# A minibinder against an N-acetylmuramidase domain-containing protein

A tyrosine flanked by glycines marks one loop of the binding site on this target, an N-acetylmuramidase domain-containing protein. The binder is a helical protein of 86 residues. All structures and changes in binding described here are computed, not measured.

Target sequence: MVDQMSLKISLEQIEQQAKNLQIETAALRAVIEVECKSSGFNKDGSPVILFERHIMRRRLIENKKSKIADEMMRKRPDLCSKTSGGYGLESVQHLKLQDAVKFDRVSALESCSWGLGQVMGYHWYTLGYESIQDFINAMYKNEAHQLDAMCRYIKVNNLINALKNKDWKAFANGYNGPNYKANSYDIKLANAYKRFAG

Starting binder: MTLEERKEALVDFFREEASEFSGRMLRGFLESVIESEELDEERKRAIMEDFADYAREAKAAGLSPEEISRYTDSMIRQQDRRLGRH

The two are predicted to dock like this:
Amino acid sequence: MVDQMSLKISLEQIEQQAKNLQIETAALRAVIEVECKSSGFNKDGSPVILFERHIMRRRLIENKKSKIADEMMRKRPDLCSKTSGGYGLESVQHLKLQDAVKFDRVSALESCSWGLGQVMGYHWYTLGYESIQDFINAMYKNEAHQLDAMCRYIKVNNLINALKNKDWKAFANGYNGPNYKANSYDIKLANAYKRFAG
Amino acid sequence: MTLEERKEALVDFFREEASEFSGRMLRGFLESVIESEELDEERKRAIMEDFADYAREAKAAGLSPEEISRYTDSMIRQQDRRLGRH
């Protein structure tokens, strides 16, 4: 069992990220509470992931591997499909990734969401990582690096102003999607912010 | 079973076997699936059967309500989030 305390993010690290984004620490703390998983790592020290089979298909096509996509959809529809879902148990997610790597490593890594913020691997380039491997190394390092990826996502997707203006509806729409009201993400963010700011 | 009946059965299962929170999040997600104009009926049904399959596997594996709740939350959020949505 990996020492989970050494992987956890500290308040100082949150404060540094809030400073880097030029937002209130309370706003970033609210986002972390509402949007992040309770842990970015499994008990064995691997990052928490979710393999997305419909993304695997898309990544293979975008990476000029359409023949592999066709083969993979026939042989492993649980790993490559036009249809989302088909996740299976949390305990098999890294096994699914290992199998998908046998078809194409880059596409497989790009097709998972990673860590605390559940950032999709295919964002590695737009988030400013030098390679998919650099992104993955950061996801394996600790929760601070996983939070950094989430903060990069917030920045490149133009969500900083929503946080500065405490426009929780705009933030939830951009981060959670247009159905954010179904699960009250905007209300949860506002309530969490109030607690941390006070 | 209709899509509405499948939804209610799934929501009841997850509320009971995981948490009230999981039940509410799943309801919000499945309602958006039913109302989607981008998904045909077969795809809507397949999404619901995926959750039903997970529910059966999780029960058979003896997973705790907390473990089911956290992972279900992950699956729902990722499908709703801009990063993971189709």
């Amino acid at each position: 069992m990996v020492d989970q305390m050494s992987l956890k993010i500290s308040l100082e690290q949150i404060e540094q990220q809030a400073k880097n984004l030029q937002i209130e620490t309370a706003a970033l703390r609210a986002v972390i509470e509402v949007e992040c998983k309770s842990s970015g790592f499994n008990k064995d020290g691997s990052p928490v992931i979710l393999f997305e089979r419909h993304i695997m298909r898309r990544r293979l096509i975008e990476n000029k591997k359409s023949k592999i996509a066709d083969e993979m959809m026939r042989k492993r529809p649980d790993l490559c499909s036009k249809t989302s879902g088909g996740y299976g148990l949390e305990s098999v997610q890294h096994l699914k990734l290992q199998d998908a790597v046998k078809f194409d490593r880059v596409s497989a890594l790009e097709s998972c969401s990673w860590g605390l913020g559940q950032v999709m691997g295919y964002h590695w380039y737009t988030l400013g990582y030098e390679s998919i491997q650099d992104f993955i190394n950061a996801m394996y390092k600790n929760e601070a690096h996983q939070l950094d990826a989430m903060c990069r996502y917030i920045k490149v997707n133009n969500l900083i102003n929503a946080l500065k203006n405490k426009d929780w509806k705009a933030f939830a729409n951009g981060y959670n999607g247009p159905n954010y009201k179904a699960n009250s993400y905007d209300i949860k963010l506002a309530n969490a912010y109030k607690r941390f700011a006070g | 079973m209709t899509l509405e009946e499948r939804k209610e059965a799934l929501v009841d299962f997850f509320r009971e076997e995981a948490s009230e929170f999981s039940g509410r999040m799943l309801r919000g997600f499945l309602e958006s699936v039913i109302e989607s104009e981008e998904l045909d009926e077969e795809r809507k049904r397949a999404i619901m059967e995926d959750f039903a399959d997970y529910a059966r596997e999780a029960k058979a594996a003896g997973l705790s309500p907390e473990e089911i709740s956290r992972y279900t939350d992950s699956m729902i959020r990722q499908q709703d989030r801009r990063l993971g949505r189709h």

Each step makes substitutions in the best design so far and is compared with it.

## Around the glycine-rich loop

Changing binder glutamate 57 to arginine sharply decreases predicted affinity relative to the starting design. The glutamate, on helix 3, rests against target Leu89, whereas the variant cannot be placed reliably. That contact alone does not explain why reversing the charge costs so much.

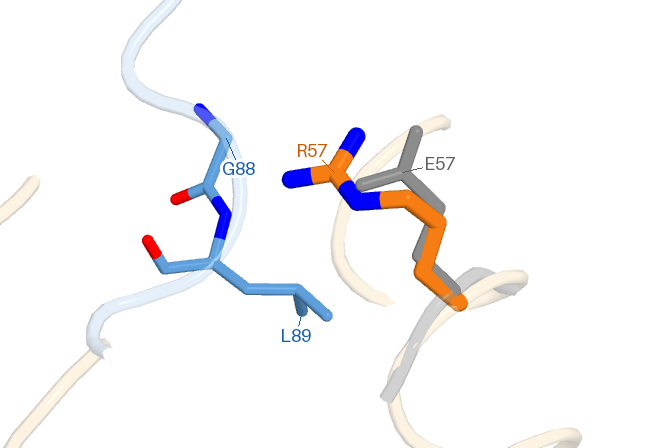
Glutamate 57 to arginine, overlaid on the earlier pose near target Gly88 and Leu89, with the old side chain gray, the new orange and target residues blue. The close-ups each come from a single predicted structure, whose polar contacts are dashed; only those that persist from model to model count as bonds in the text.

The variant combining arginine 24 to proline, aspartate 50 to threonine and alanine 58 to isoleucine loses much of its predicted affinity. Of the original residues, only Asp50 engages the target steadily, touching its Gly85 and hydrogen-bonding to its Gly86 backbone. No dependable pose remains; losing that bond or putting proline in helix 2 could be responsible.

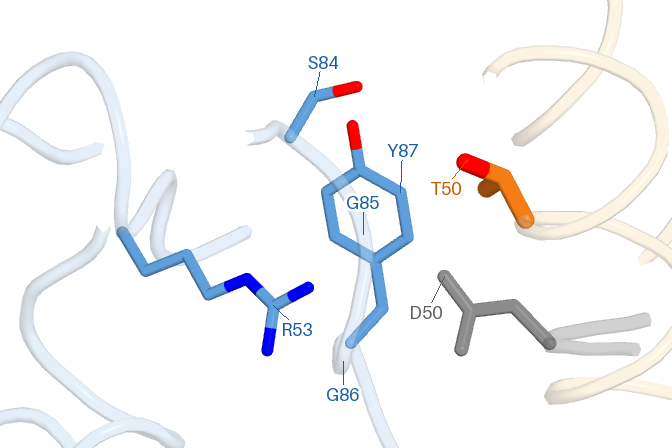
Aspartate 50 to threonine, beside target Gly85 and Gly86.

Against the best design so far, glutamine 78 to leucine is predicted to bind worse. This helix 4 position trades contact with target Leu50 for Glu52 and Tyr87. Binder Asp80 gains a hydrogen bond to target Asn183, but binder Tyr71 loses its hold on target Leu50, Gly88 and Leu89, suggesting that the helix sits differently.

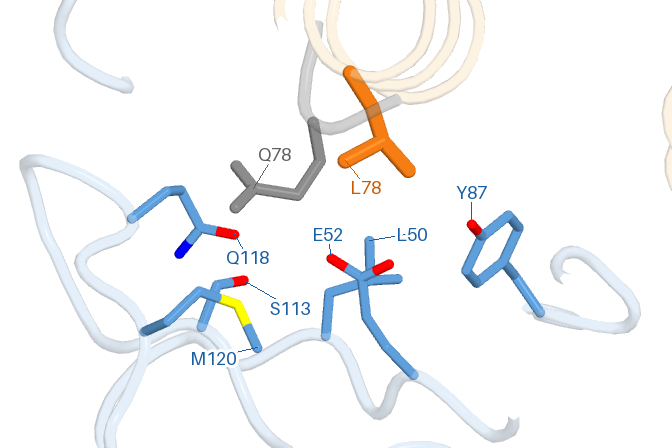
Glutamine 78 to leucine, among target Leu50, Glu52 and Tyr87.

Modelled affinity falls steeply on changing glutamate 57 to tyrosine. A ring might seem a good partner for target Leu89, which the glutamate touches, yet no convincing complex forms. Since arginine also fails, the position may prefer a smaller or negatively charged side chain.

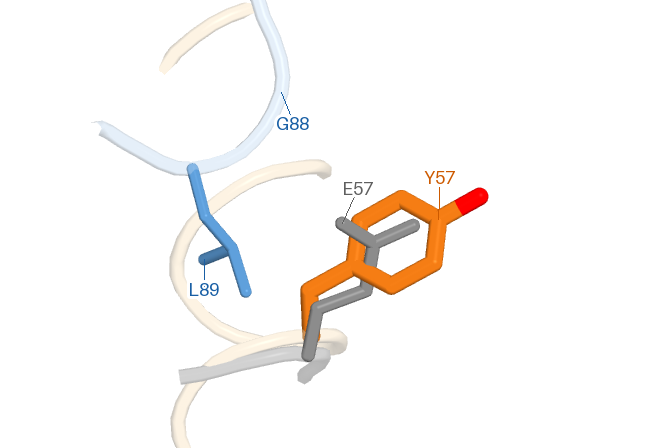
Glutamate 57 to tyrosine, near target Gly88 and Leu89.

The tyrosine 71 to leucine variant suffers a large predicted loss. The tyrosine lies against target Leu50, Leu89 and Glu90 and hydrogen-bonds to Gln93 and the Gly88 backbone. Leucine has neither ring nor hydroxyl, which may be why the binder's placement becomes uncertain.

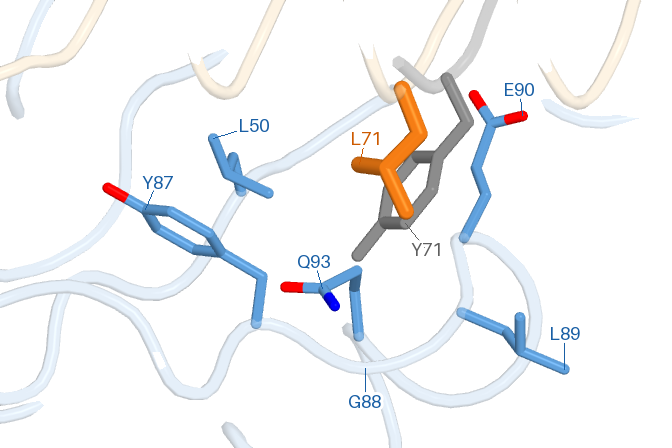
Tyrosine 71 to leucine, among target Leu50, Gly88, Leu89, Glu90 and Gln93.

Together, methionine 25 to tyrosine, arginine 70 to phenylalanine and glutamine 79 to methionine give far worse computed binding. Beforehand, Met25 meets target Asn183, Gln79 meets target Tyr87, and Arg70 only grazes target Lys37 and Ser38. The variant has no trustworthy pose, and no single substitution can be blamed.

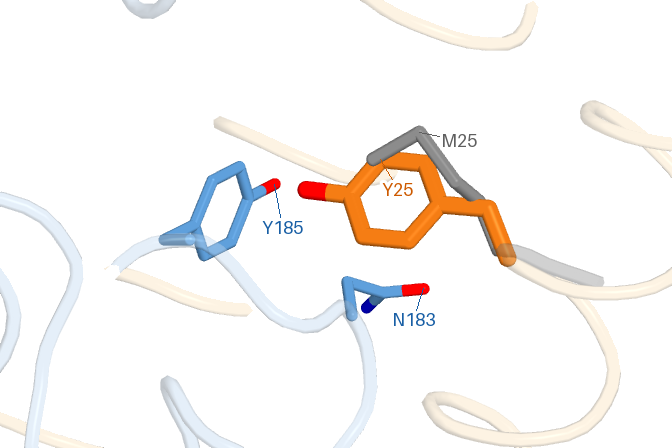
Methionine 25 to tyrosine, overlaid on the earlier pose near target Asn183 and Tyr185.

With glutamate 57 to arginine plus methionine 75 to serine, expected affinity drops greatly. Serine is probably too short to cover target Tyr87 as methionine does, but the complex is too uncertain to tell. The arginine, facing target Leu89, is already damaging alone.

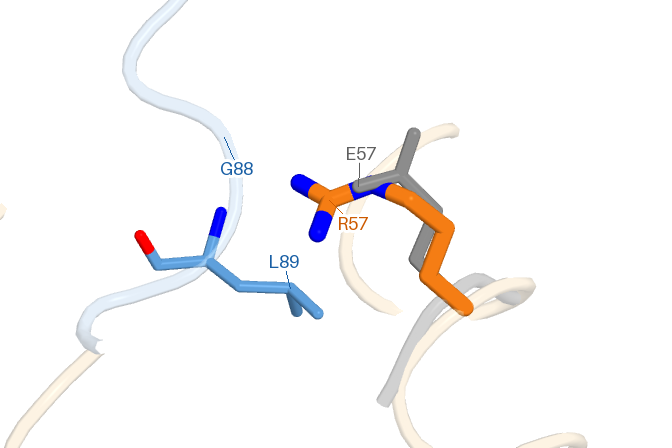
Glutamate 57 to arginine, superposed on the earlier pose beside target Gly88 and Leu89.

## Charged residues around the site

The phenylalanine 21 to glutamate variant gains a great deal of predicted affinity. On helix 2, the phenylalanine hardly reaches target Lys188, whereas glutamate forms a salt bridge with it. The backbone of binder Met25 also gains a hydrogen bond to target Asn183. A complementary charge appears to suit the lysine better than a nonpolar ring, and this substitution is carried forward.

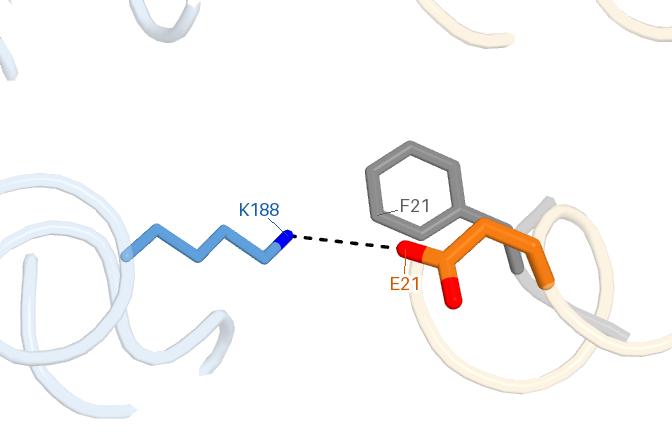
Phenylalanine 21 to glutamate, facing target Lys188.

Compared with that design, arginine 82 to alanine with arginine 85 to glycine is predicted to bind better. Arg82 forms a salt bridge with target Glu52 and lies against His54 and Met120, while Arg85 hydrogen-bonds to target Tyr153. Their small replacements only brush the surface. Binder Arg81 loses its packing against target Asn176, but the backbone of binder His86 gains a hydrogen bond to target His54. Perhaps less bulk lets the binder's tail settle. Both substitutions are kept, their separate effects unknown.

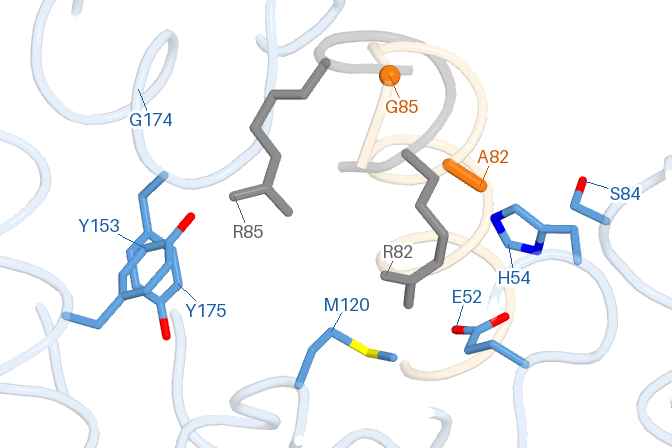
Arginine 82 to alanine and arginine 85 to glycine, near target Glu52, His54, Met120 and Tyr153.

## Along the face of helix 4

After arginine 77 to tyrosine, glutamine 78 to serine and arginine 81 to alanine, computed affinity decreases sharply. In the best design so far, Arg77 pairs with target Glu35, hydrogen-bonds to the Val34 backbone and leans on Tyr185. Gln78 touches target Leu50 and bonds to Ser113, while Arg81 bonds to the target's Gln118 backbone. Removing this polar network plausibly explains why no reliable pose emerges.

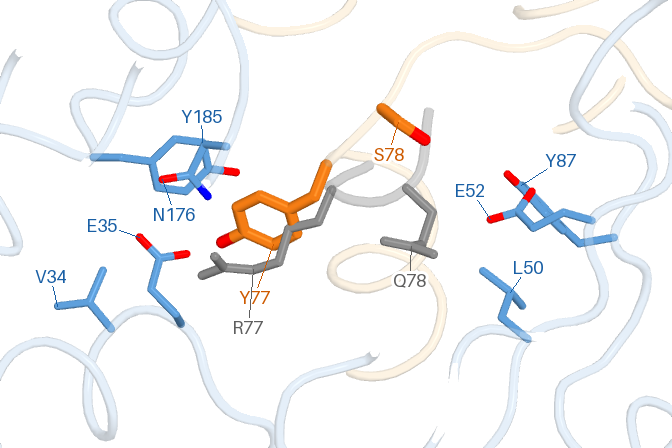
Arginine 77 to tyrosine and glutamine 78 to serine, overlaid on the earlier pose near target Val34, Glu35, Leu50 and Tyr185.

The variant with phenylalanine 29 to asparagine and glutamine 79 to threonine loses heavily in predicted affinity. Position 29 skims target Asn183 either way. Gln79 hydrogen-bonds to target Ser84 and rests on Tyr87, whereas threonine makes no lasting contact. Binder Gln78 picks up target Glu52, but binder Arg81 loses its bond to target Gln118. Shorter reach at 79 may matter, as may losing a ring that could support the binder's fold.

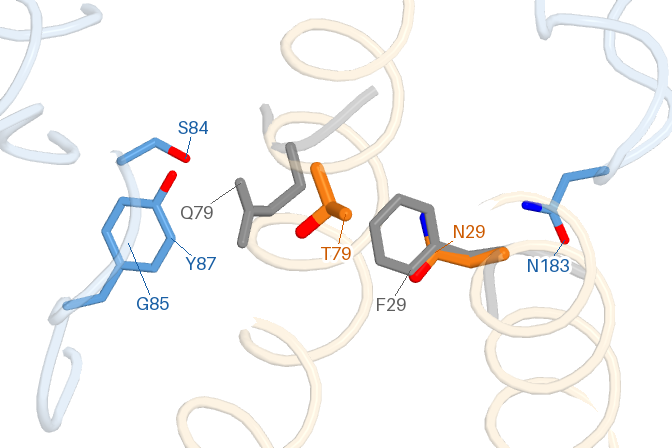
Glutamine 79 to threonine and phenylalanine 29 to asparagine, with target Ser84, Tyr87 and Asn183.

Set against the best design so far, glutamine 78 to tyrosine is modelled as far worse. The tyrosine keeps contact with target Leu50 and Ser113 and adds packing and a hydrogen bond with Gln118. However, binder Met25, Gln79 and His86 all lose hydrogen bonds to the target. As with leucine, a new local fit seems to disturb the wider interface.

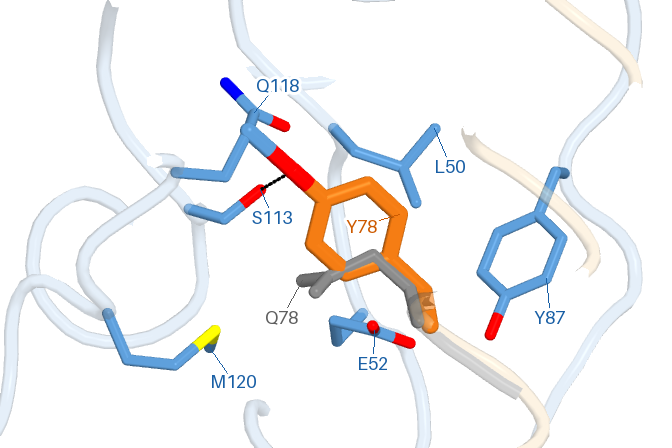
Glutamine 78 to tyrosine, among target Leu50, Ser113 and Gln118.

Predicted affinity is roughly maintained on changing arginine 81 to leucine. A hydrogen bond to the target's Gln118 backbone gives way to packing against its Asn176, and binder Ala82 settles onto target His54. These exchanges may cancel out, and the arginine stays.

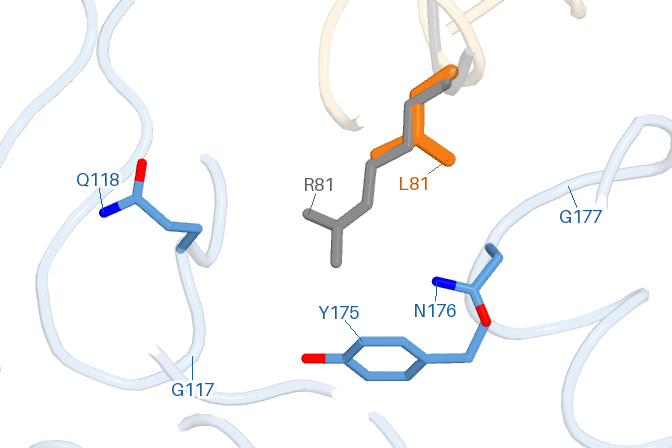
Arginine 81 to leucine, near target Gln118 and Asn176.

The variant carrying arginine 70 to alanine, tyrosine 71 to arginine and arginine 77 to glutamate is expected to bind far more weakly. It removes Arg70, by now salt-bridged to target Glu90, and the ring that Tyr71 lays against the loop. It also puts a negative charge where Arg77 pairs with target Glu35. Any of these could explain the lack of a well-defined complex.

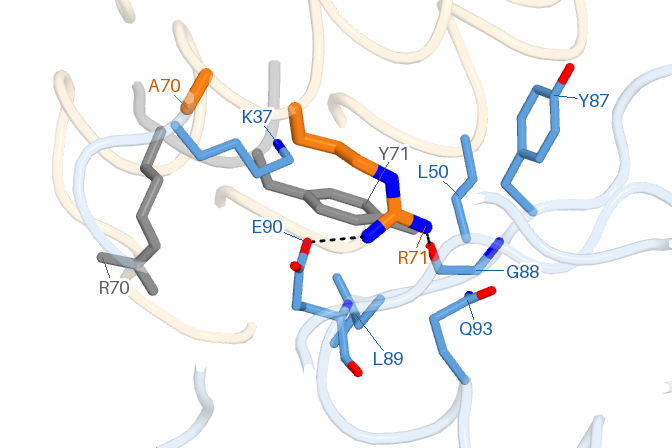
Tyrosine 71 to arginine and arginine 70 to alanine, near target Leu50, Leu89, Glu90 and Gln93.

Relative to the best design so far, methionine 48 to leucine, serine 74 to leucine and glutamine 79 to phenylalanine together improve predicted binding. Position 48 has no stable target contact before or after. Leu74 replaces a hydrogen bond to target Lys37 with packing against Lys37, Leu50 and Gln118. Phe79 gives up the bond to target Ser84 and covers Gly85 as well as Tyr87. Target Lys37 now bonds to the binder's Arg70 backbone and forms a salt bridge with its Asp73, while binder Arg81 bonds to the target's Tyr175 backbone. Burying more nonpolar surface probably helps, though no substitution is tested alone. All three are kept.

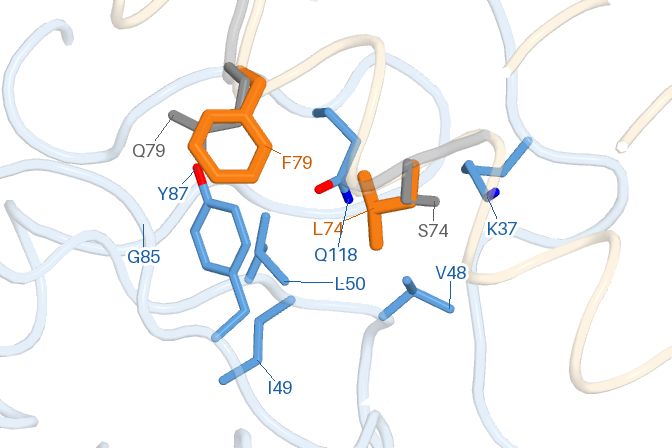
Serine 74 to leucine and glutamine 79 to phenylalanine, with target Lys37, Leu50, Gly85, Tyr87 and Gln118.

## The whole interface

The best design overall, predicted to bind far better than the start, is: MTLEERKEALVDFFREEASEESGRMLRGFLESVIESEELDEERKRAILEDFADYAREAKAAGLSPEEISRYTDLMIRQFDRALGGH

It differs from the start by carrying Glu21, Leu48, Leu74, Phe79, Ala82 and Gly85.

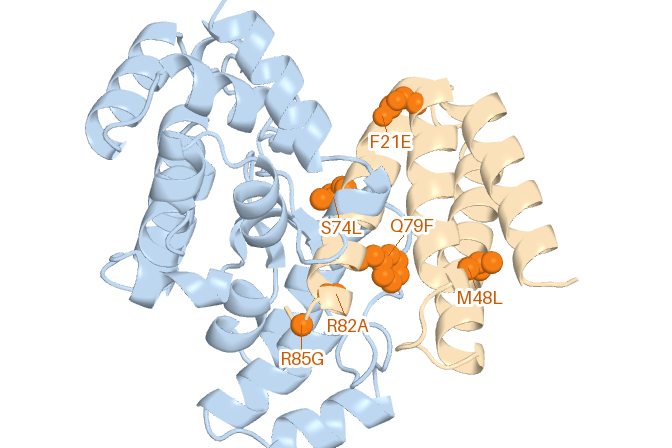
The final complex, with the target pale blue, the binder pale orange and side chains that differ from the start as orange spheres.

The predictions favor an interface carried by binder helix 4: tyrosine at 71 against the glycine-rich loop, arginine at 77 opposite target Glu35, and glutamine at 78 beside target Leu50. They also favor glutamate at 21, facing target Lys188, and at 57, beside target Leu89. Nonpolar side chains at 74 and 79 and small ones at 82 and 85 do well, at least in the combinations tried, while 81 accepts arginine or leucine. The predictions argue against arginine or tyrosine at 57, leucine at 71, and leucine or tyrosine at 78, where new local contacts come with losses elsewhere.